The target was the S4 RNA-binding domain of ribosomal small subunit pseudouridine synthase A from Escherichia coli.

Target sequence: MRLDKFIAQQLGVSRAIAGREIRGNRVTVDGEIVRNAAFKLLPEHDVAYDGNPLAQQHGPRYFMLNKP

Starting antibody Fv, numbered sequentially along each chain: VH: QVQLQESGAGLVKPSETLSLTCGVAGGFDSDYIYSWIRQPPGKGLEWIGEISDGGSPKYNPSLKSRVTISVDTSKSQFSLKLSSVTAADTAVYYCARDGDVDGRTIPAAYWGQGTLVTVSS VL: DIQMTQSPSILSASVGDRVTITCRASQSILGLLAWYQQKPGKAPTLVIYDASSLHSGVPSRFSGTESGTEFTLTISSLQPDDFATYYCQQYAFYPFTFGQGTKLEIK

Computed backbone of the complex, before any changes:
């Protein structure tokens, strides 16, 4: 999934606004700032917005342990 | 290189349902957004709504009670249904896809040629 | 809903003229504005995105600016191919909305 699509879904905003948040250095993937809105997000990536973790989900039939 | 083509009936009776399909040559990409836009003859453009593969649709509130947008990934198509039509729904209907340049989303970068739908008795 | 108000509704000009079309948003749209060109019987085509970025293949005589909620499309030296109707669109907040259009006609 593109990073901007994921952020747009998590924040409830348009993809265009999500792209601006990414370019504004507000998004990290695995602890590193990612400025590329087209970044290919994989299930194992840890995403944060302003330092707050954003959970990736596999749907209602999966129960995942949160990372500390 | 994506190409979009609208299809469906060009004449619809009042109170019936307008139904259109957009074929997406070059295939679907789940990371893009597909939209419907309409233009009454001699008038401006109106955004109807959008959908992505695996996403929930977004609709213009002015139409939301009457509009359904859906995707058929296996056929590389997405569709528009607009119920309870009146003469006010007579328009050219366009399908469109967004674009991407250097990670920036570009709204409606690719358009179909449009199809006229006339609502008449 | 965010209203997009274009001015003028009709603009008459000659080849070689510098023309400017204005679009005003009813609230901040964070520069997320596109300009489209439409010729009779054709689909719109993208000219400018993000208020000022030229779309691929668009001649450099086209430019866009923003100041607060006011946006402009400028054609520095009008060519015969530029006579068309122009629409602005905001894509920041749902529902996305278009201006009513500006028809650019030959004088």
């Amino acid at each position: 999934m593109r990073l901007d699509k994921f952020i747009a879904q998590q924040l409830g905003v348009s993809r265009a606004i999500a792209g601006r948040e990414i370019r504004g250095n507000r998004v990290t993937v695995d602890g590193e700032i990612v400025r590329n809105a087209a970044f290919k997000l994989l299930p194992e990536h840890d995403v944060a917005y302003d330092g707050n973790p954003l959970a990736q989900q596999h749907g209602p039939r999966y129960f995942m342990l949160n990372k500390p | 290189q994506v190409q979009l083509q609208e299809s469906g009936a060009g004449l619809v009776k009042p109170s019936e349902t307008l139904s259109l399909t957009c074929g997406v040559a070059g295939g679907f990409d789940s990371d893009y957004i597909y939209s419907w836009i309409r233009q009454p003859p001699g008038k401006g453009l109106e955004w109807i709504g959008e959908i992505s593969d695996g996403g929930s649709p977004k609709y213009n509130p002015s139409l939301k009670s009457r509009v359904t947008i859906s995707v058929d990934t296996s056929k590389s198509q997405f569709s528009l249904k607009l119920s309870s039509v009146t003469a006010a729904d007579t328009a050219v209907y366009y399908c469109a896809r967004d674009g991407d340049v250097d990670g920036r989303t570009i709204p409606a970068a690719y358009w179909g040629q449009g199809t006229l739908v006339t609502v008449s008795s | 809903d965010i209203q997009m108000t274009q001015s003028p509704s009709i603009l008459s000009a000659s080849v070689g003229d510098r023309v400017t079309i204005t679009c005003r948003a009813s609230q901040s749209i964070l520069g997320l504005l596109a300009w489209y060109q439409q010729k009779p019987g054709k689909a719109p085509t993208l000219v400018i995105y993000d208020a000022s970025s030229l779309h691929s293949g668009v001649p450099s005589r086209f430019s866009g600016t923003e100041s607060g909620t006011e946006f402009t499309l400028t054609i520095s030296s009008l060519q015969p191919d530029d006579f068309a109707t122009y629409y602005c669109q905001q894509y920041a907040f749902y529902p996305f909305t278009f201006g009513q259009g500006t028809k650019l006609e030959i004088k």

All structures and binding outcomes described here were produced by computation, and none was measured experimentally.

## Design 1: light A92→Y

Light A92→Y, in CDR-L3, ranked far worse than the starting design. The backbone of the alanine had formed a hydrogen bond with target S14, whereas the tyrosine variant could not be placed on the target reliably, so no new contacts could be assigned. A plausible inference is that this part of the loop lay too close to the target to accommodate a large ring. The starting design remained the parent sequence.

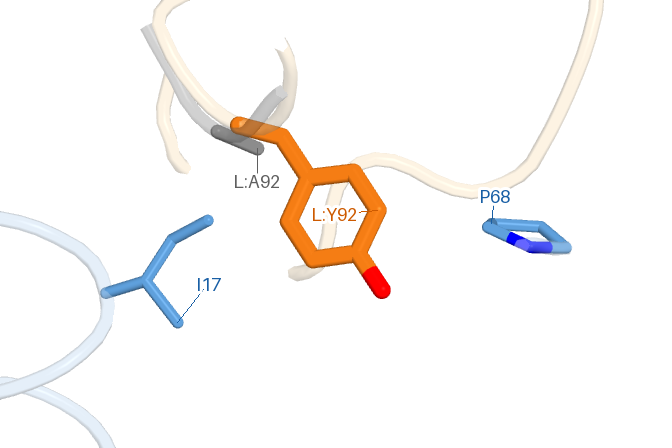
Light A92→Y with target I17 and P68, the old binder superimposed on the new pose, showing the old side chain in gray, the new one in orange and target residues in blue. Each close-up shows one of several predicted models, with close polar atoms joined by dashes; the text counts only contacts that most of the models share.

## Design 2: light L32→F

With light L32→F, in CDR-L1, predicted binding was greatly improved. The leucine had packed against target A16, I17 and R20, and the phenylalanine lay against the same residues. These form a helical patch where the alanine, the isoleucine and the aliphatic stem of the arginine offer nonpolar surface. Because the partners were unchanged, the gain probably reflected a better match of shape to that surface. This design became the parent sequence.

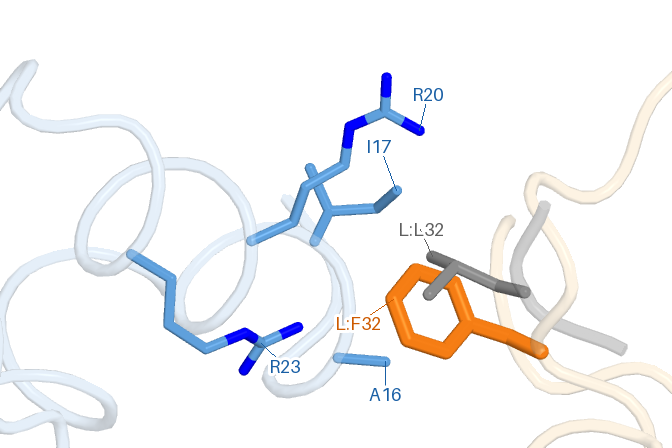
Light L32→F with target A16, I17, R20 and R23.

## Design 3: heavy D31→W

The CDR-H1 mutation heavy D31→W was computed to be strongly unfavorable. The aspartate had rested against target R2 and hydrogen-bonded to its backbone, while its own backbone bonded to target R15. Tryptophan lay against target R2, A38 and K40 but made neither bond.

Elsewhere, heavy S52 gained contact with target K5 and heavy T105 formed hydrogen bonds with target R2 and R15, while light L30 lost its packing on target R20. The added contacts apparently could not make up for a small, acidic hydrogen-bond acceptor in a basic region of the target. The aspartate was retained.

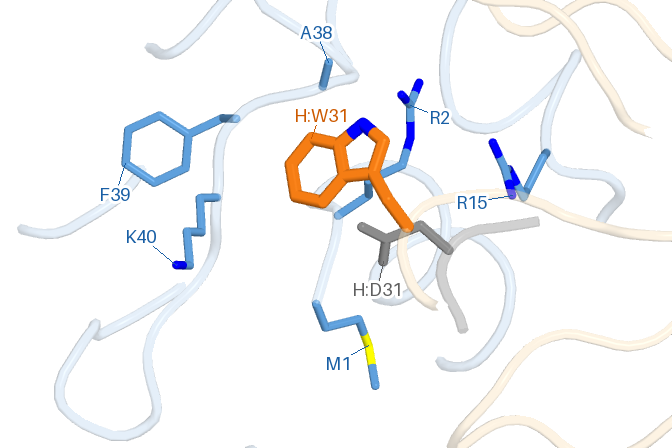
Heavy D31→W with target M1, R2, R15, A38, F39 and K40.

## Design 4: light F32→I

Light F32→I left predicted binding essentially unchanged. Isoleucine covered target A16, I17 and R20, as phenylalanine had. Heavy D100 gained packing against target R2, heavy T105 lost packing against target R15, and light L30 exchanged its packing on target R20 for a backbone hydrogen bond to that residue.

Isoleucine is an isomer of the original leucine, so neither size nor aromaticity alone could explain the advantage of phenylalanine in design 2. The way each side chain's shape fitted the helix may have mattered more. The parent sequence kept phenylalanine.

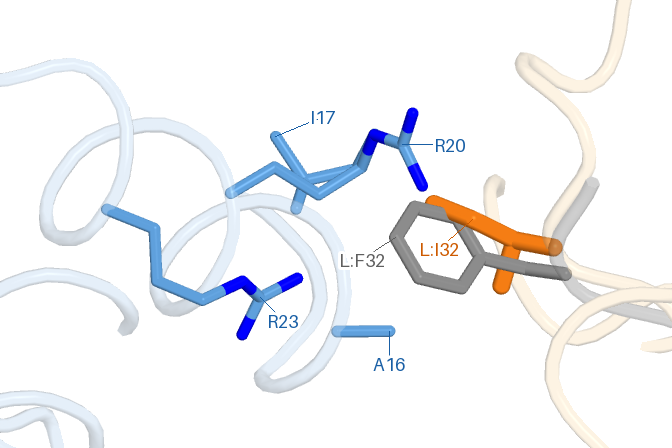
Light F32→I beside target A16, I17, R20 and R23.

## Design 5: heavy G103→W

Heavy G103→W, in CDR-H3, came out behind the parent sequence in the prediction. The glycine had only grazed target R2 and A37, whereas tryptophan packed against target N36 and A38. Heavy S52 also gained contact with target K5 and a hydrogen bond to target Q9, and light Y94 reached target V13.

Light F32, however, lost its contact with target R20. The bulky residue may have shifted the antibody at the expense of the helical patch, or the loop may have needed the backbone freedom of glycine. The mutation was not carried forward.

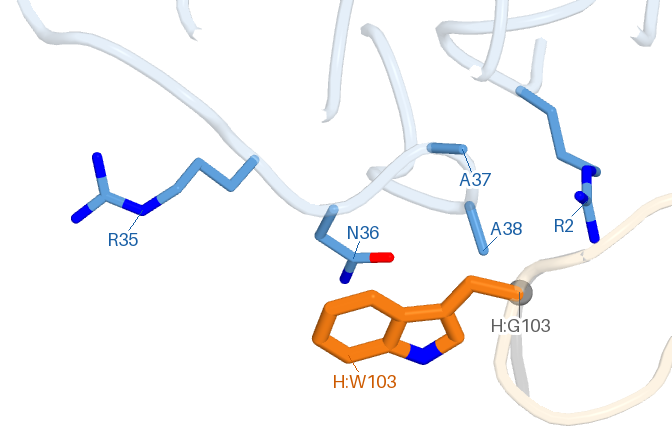
Heavy G103→W with target R2, R35, N36, A37 and A38.

## Design 6: light Y94→H

The design carrying light Y94→H, in CDR-L3, ranked about level with the parent sequence. Histidine sat against target S14 just as tyrosine had, and heavy D100 gained packing on target R2. The smaller ring seemed an adequate substitute beside this target loop, which suggested that the tyrosine hydroxyl was dispensable. Tyrosine stayed in the parent sequence.

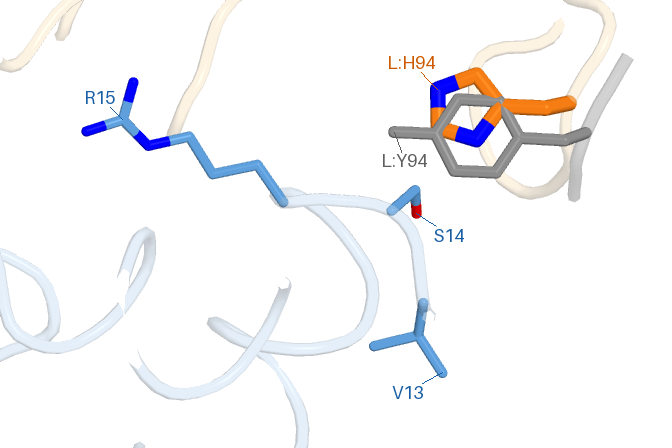
Light Y94→H with target V13, S14 and R15.

## Design 7: heavy I33→T

Heavy I33→T, in CDR-H1, was computed to be roughly neutral. Isoleucine had packed against target R15, and threonine, which is also β-branched but carries a hydroxyl, hydrogen-bonded to it instead. Heavy T105 gained a hydrogen bond to target R2, and light L30 traded packing on target R20 for a backbone hydrogen bond. Arginine offers both a nonpolar stem and a polar tip, and the two ways of engaging target R15 appeared to be of similar value. The isoleucine was kept.

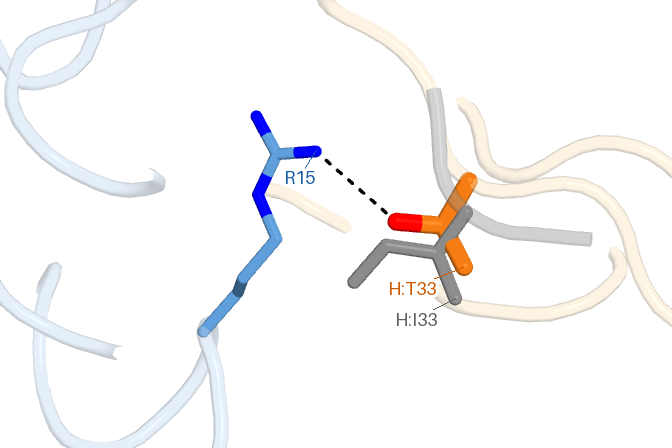
Heavy I33→T beside target R15.

## Design 8: light F32→W

Predicted binding was sharply reduced by light F32→W. Phenylalanine had fitted against target A16, I17 and R20, but with tryptophan no dependable arrangement of the complex emerged. Given that phenylalanine and isoleucine had both been accommodated, the fused rings may have exceeded the space beside the helix, although there were no reliable contacts to confirm this. The parent sequence was left as it was.

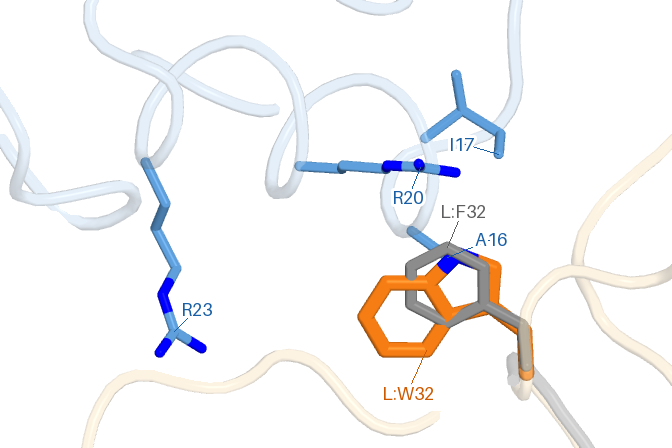
Light F32→W with target A16, I17, R20 and R23.

## Design 9: heavy D53→Q

Heavy D53→Q, in CDR-H2, was predicted to destabilize the complex. Both residues hydrogen-bonded to target K5 through their backbone, so the contacts did not explain the difference. One possibility is that the negative charge of aspartate provided a longer-range attraction to the lysine, which neutral glutamine could not. The aspartate remained in place.

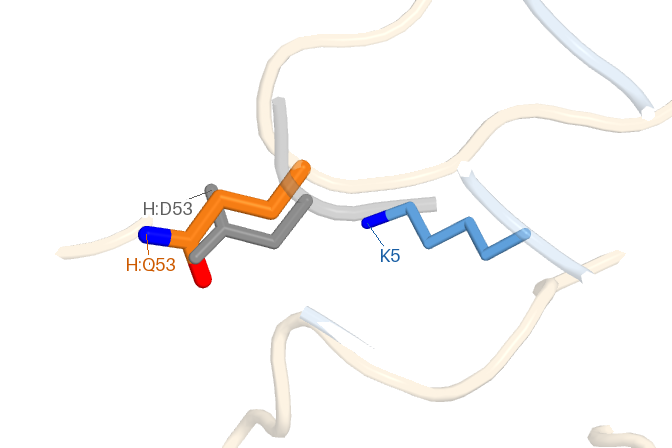
Heavy D53→Q beside target K5.

## Design 10: heavy R104→D

The CDR-H3 charge reversal heavy R104→D probably ranked worse than the parent sequence, although the result was uncertain. The arginine had lain close to the like charge of target R23, and aspartate formed a salt bridge with that residue. Heavy S52, D98 and D100 gained packing on target K5, R15 and R2, respectively, while light L30 no longer packed on target R20.

Most of these changes looked helpful, and they offered no clear reason for the outcome. Salt bridges can contribute little once the cost of removing water from the charges is paid, which may have applied here. The mutation was not adopted.

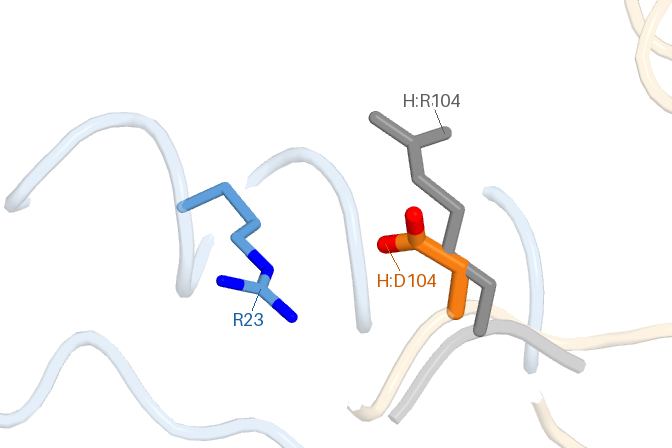
Heavy R104→D beside target R23.

## Design 11: light Y94→Q

In the prediction, light Y94→Q came out far behind. Tyrosine had rested against target S14, whereas glutamine held no persistent contact with the target. The flexible, neutral amide may have been a poor substitute in this part of CDR-L3, but the loss of packing on a serine did not by itself explain so large an effect. Tyrosine was again retained.

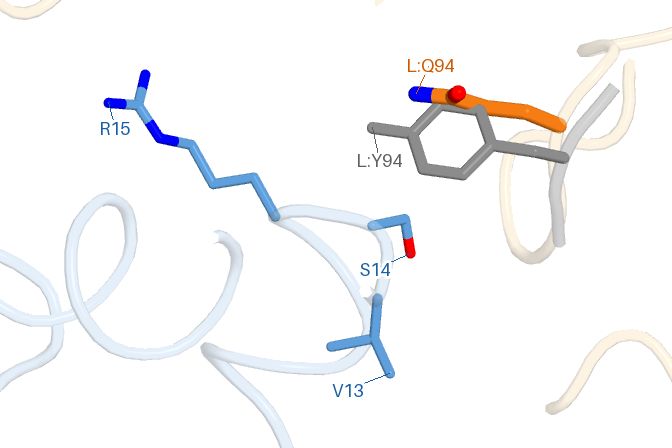
Light Y94→Q with target V13, S14 and R15.

## Design 12: heavy Y32→R

Heavy Y32→R, in CDR-H1, was predicted to stabilize the complex. Tyrosine had made only marginal contact with target R15, and the arginine placed its positive charge near both target R2 and R15. Heavy D31 gained packing on target M1 and heavy T105 gained a hydrogen bond to target R2, while heavy D98 lost its salt bridge with target R15.

The arginine's own contacts did not account for the result, since like charges should repel. The benefit may have been indirect, arising from a better seating of the heavy-chain loops against the start of the target chain. This design, which also carried light F32, became the parent sequence.

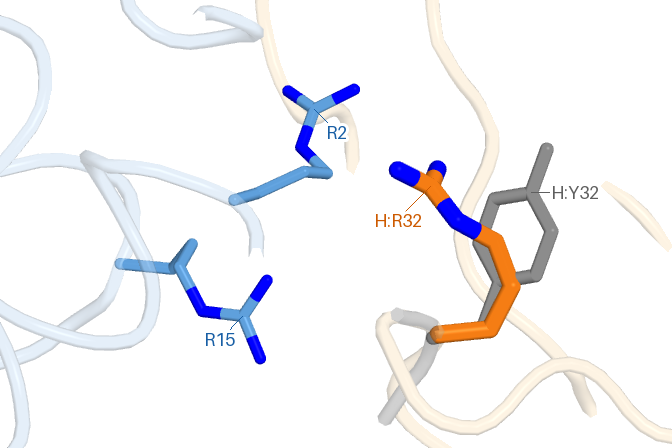
Heavy Y32→R with target R2 and R15.

## Design 13: light F32→M

Light F32→M ranked worse than the new parent sequence. The antibody adopted a different pose, in which methionine lay against target R20, R23 and G24, having given up the contacts that phenylalanine made with target A16 and I17. Hydrophobicity alone thus seemed insufficient, and a flexible, unbranched side chain may have held the nonpolar patch less well than the more rigid phenylalanine or isoleucine. Phenylalanine was carried forward.

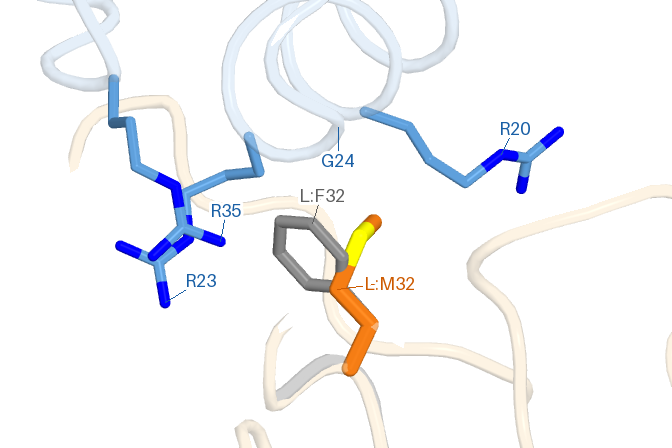
Light F32→M with target R20, R23, G24 and R35, the old binder superimposed on the new pose.

## Design 14: light Y94→K

With light Y94→K, predicted binding was about the same. Lysine lost the tyrosine's packing on target S14 and found no stable partner on the target. Elsewhere, heavy D98 regained its salt bridge with target R15, the backbone of light Y91 bonded to target S14, and light L30 shifted its packing from target R20 to I17. Hydrogen bonds to target R2 from heavy T105 and the backbone of heavy G103 were lost.

Direct contact from light position 94 therefore appeared dispensable. The gains elsewhere might explain why lysine was tolerated and glutamine was not, although the two were tested in different parent sequences. The mutation was not kept.

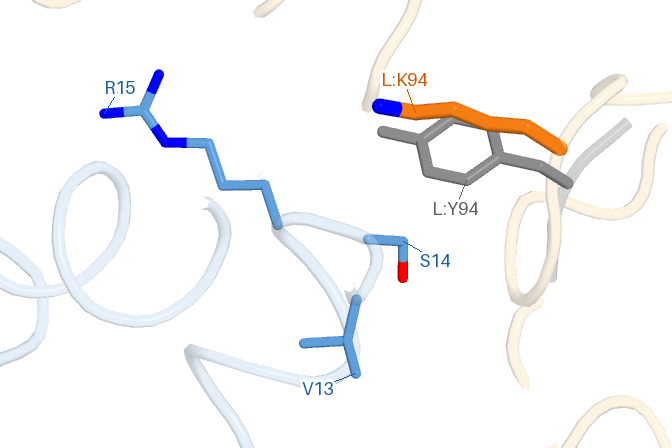
Light Y94→K with target V13, S14 and R15.

## Design 15: heavy S52→E

The CDR-H2 mutation heavy S52→E was computed to be favorable. Serine had scarcely reached target K5, Q9 and R15, whereas glutamate packed against target K5 and formed a salt bridge with target R15. Its greater length and negative charge probably suited this basic site, and it gave target R15 an acidic partner in place of the pairing with heavy D98 lost in design 12. The mutation was carried forward.

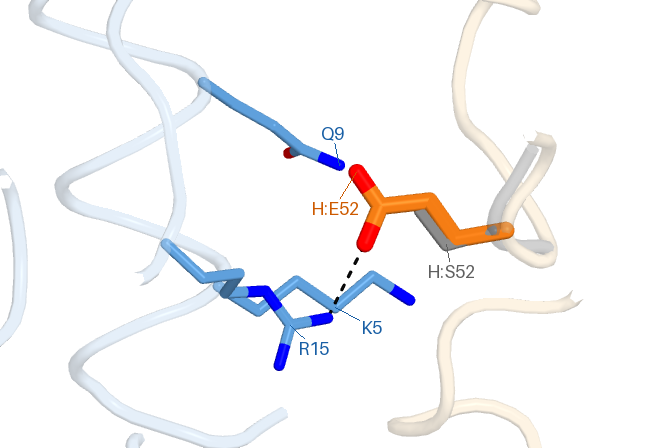
Heavy S52→E with target K5, Q9 and R15.

## Final design and target preferences

The best design overall carried light L32→F + heavy Y32→R + heavy S52→E. It ranked far better than the starting design, and its interface was predicted with confidence.

Final sequence: VH: QVQLQESGAGLVKPSETLSLTCGVAGGFDSDRIYSWIRQPPGKGLEWIGEIEDGGSPKYNPSLKSRVTISVDTSKSQFSLKLSSVTAADTAVYYCARDGDVDGRTIPAAYWGQGTLVTVSS VL: DIQMTQSPSILSASVGDRVTITCRASQSILGFLAWYQQKPGKAPTLVIYDASSLHSGVPSRFSGTESGTEFTLTISSLQPDDFATYYCQQYAFYPFTFGQGTKLEIK

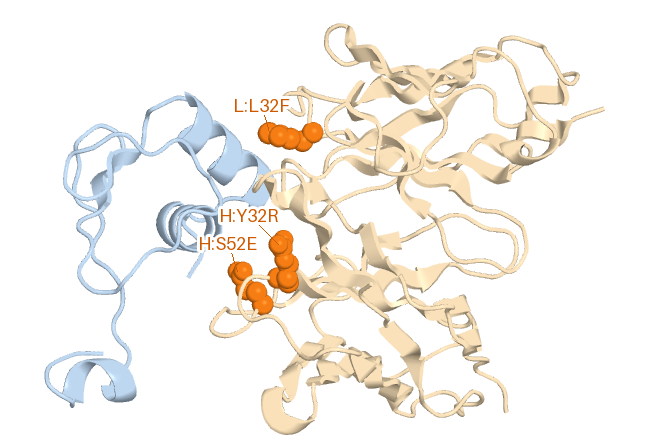
The whole final complex, with the target in pale blue, the binder in pale orange and the side chains that differ from the start as orange spheres.

On the light chain, the predictions favored closely fitted nonpolar cover for target A16, I17 and R20, supplied by light F32 together with light L30, Y91 and F93. At light position 32, phenylalanine or isoleucine was preferred over leucine, methionine and tryptophan. Light A92, Y94 and F96 met target S14. Alanine was strongly preferred to tyrosine at light position 92, while light position 94 accepted tyrosine, histidine or lysine but not glutamine.

On the heavy chain, the predictions favored acidic side chains at positions 31, 52 and 53, facing the basic target residues R2, K5 and R15. Heavy D100 added a salt bridge to target R2, heavy T105 hydrogen-bonded to target R2 and D4, and heavy position 33 could engage target R15 with either isoleucine or threonine. Charge matching was not a sufficient guide, because arginine was preferred to tyrosine at heavy position 32, and probably to aspartate at heavy position 104, despite nearby target arginines. Tryptophan at heavy position 31 or 103 was disfavored even though it reached additional target surface, so the predictions favored keeping these positions small.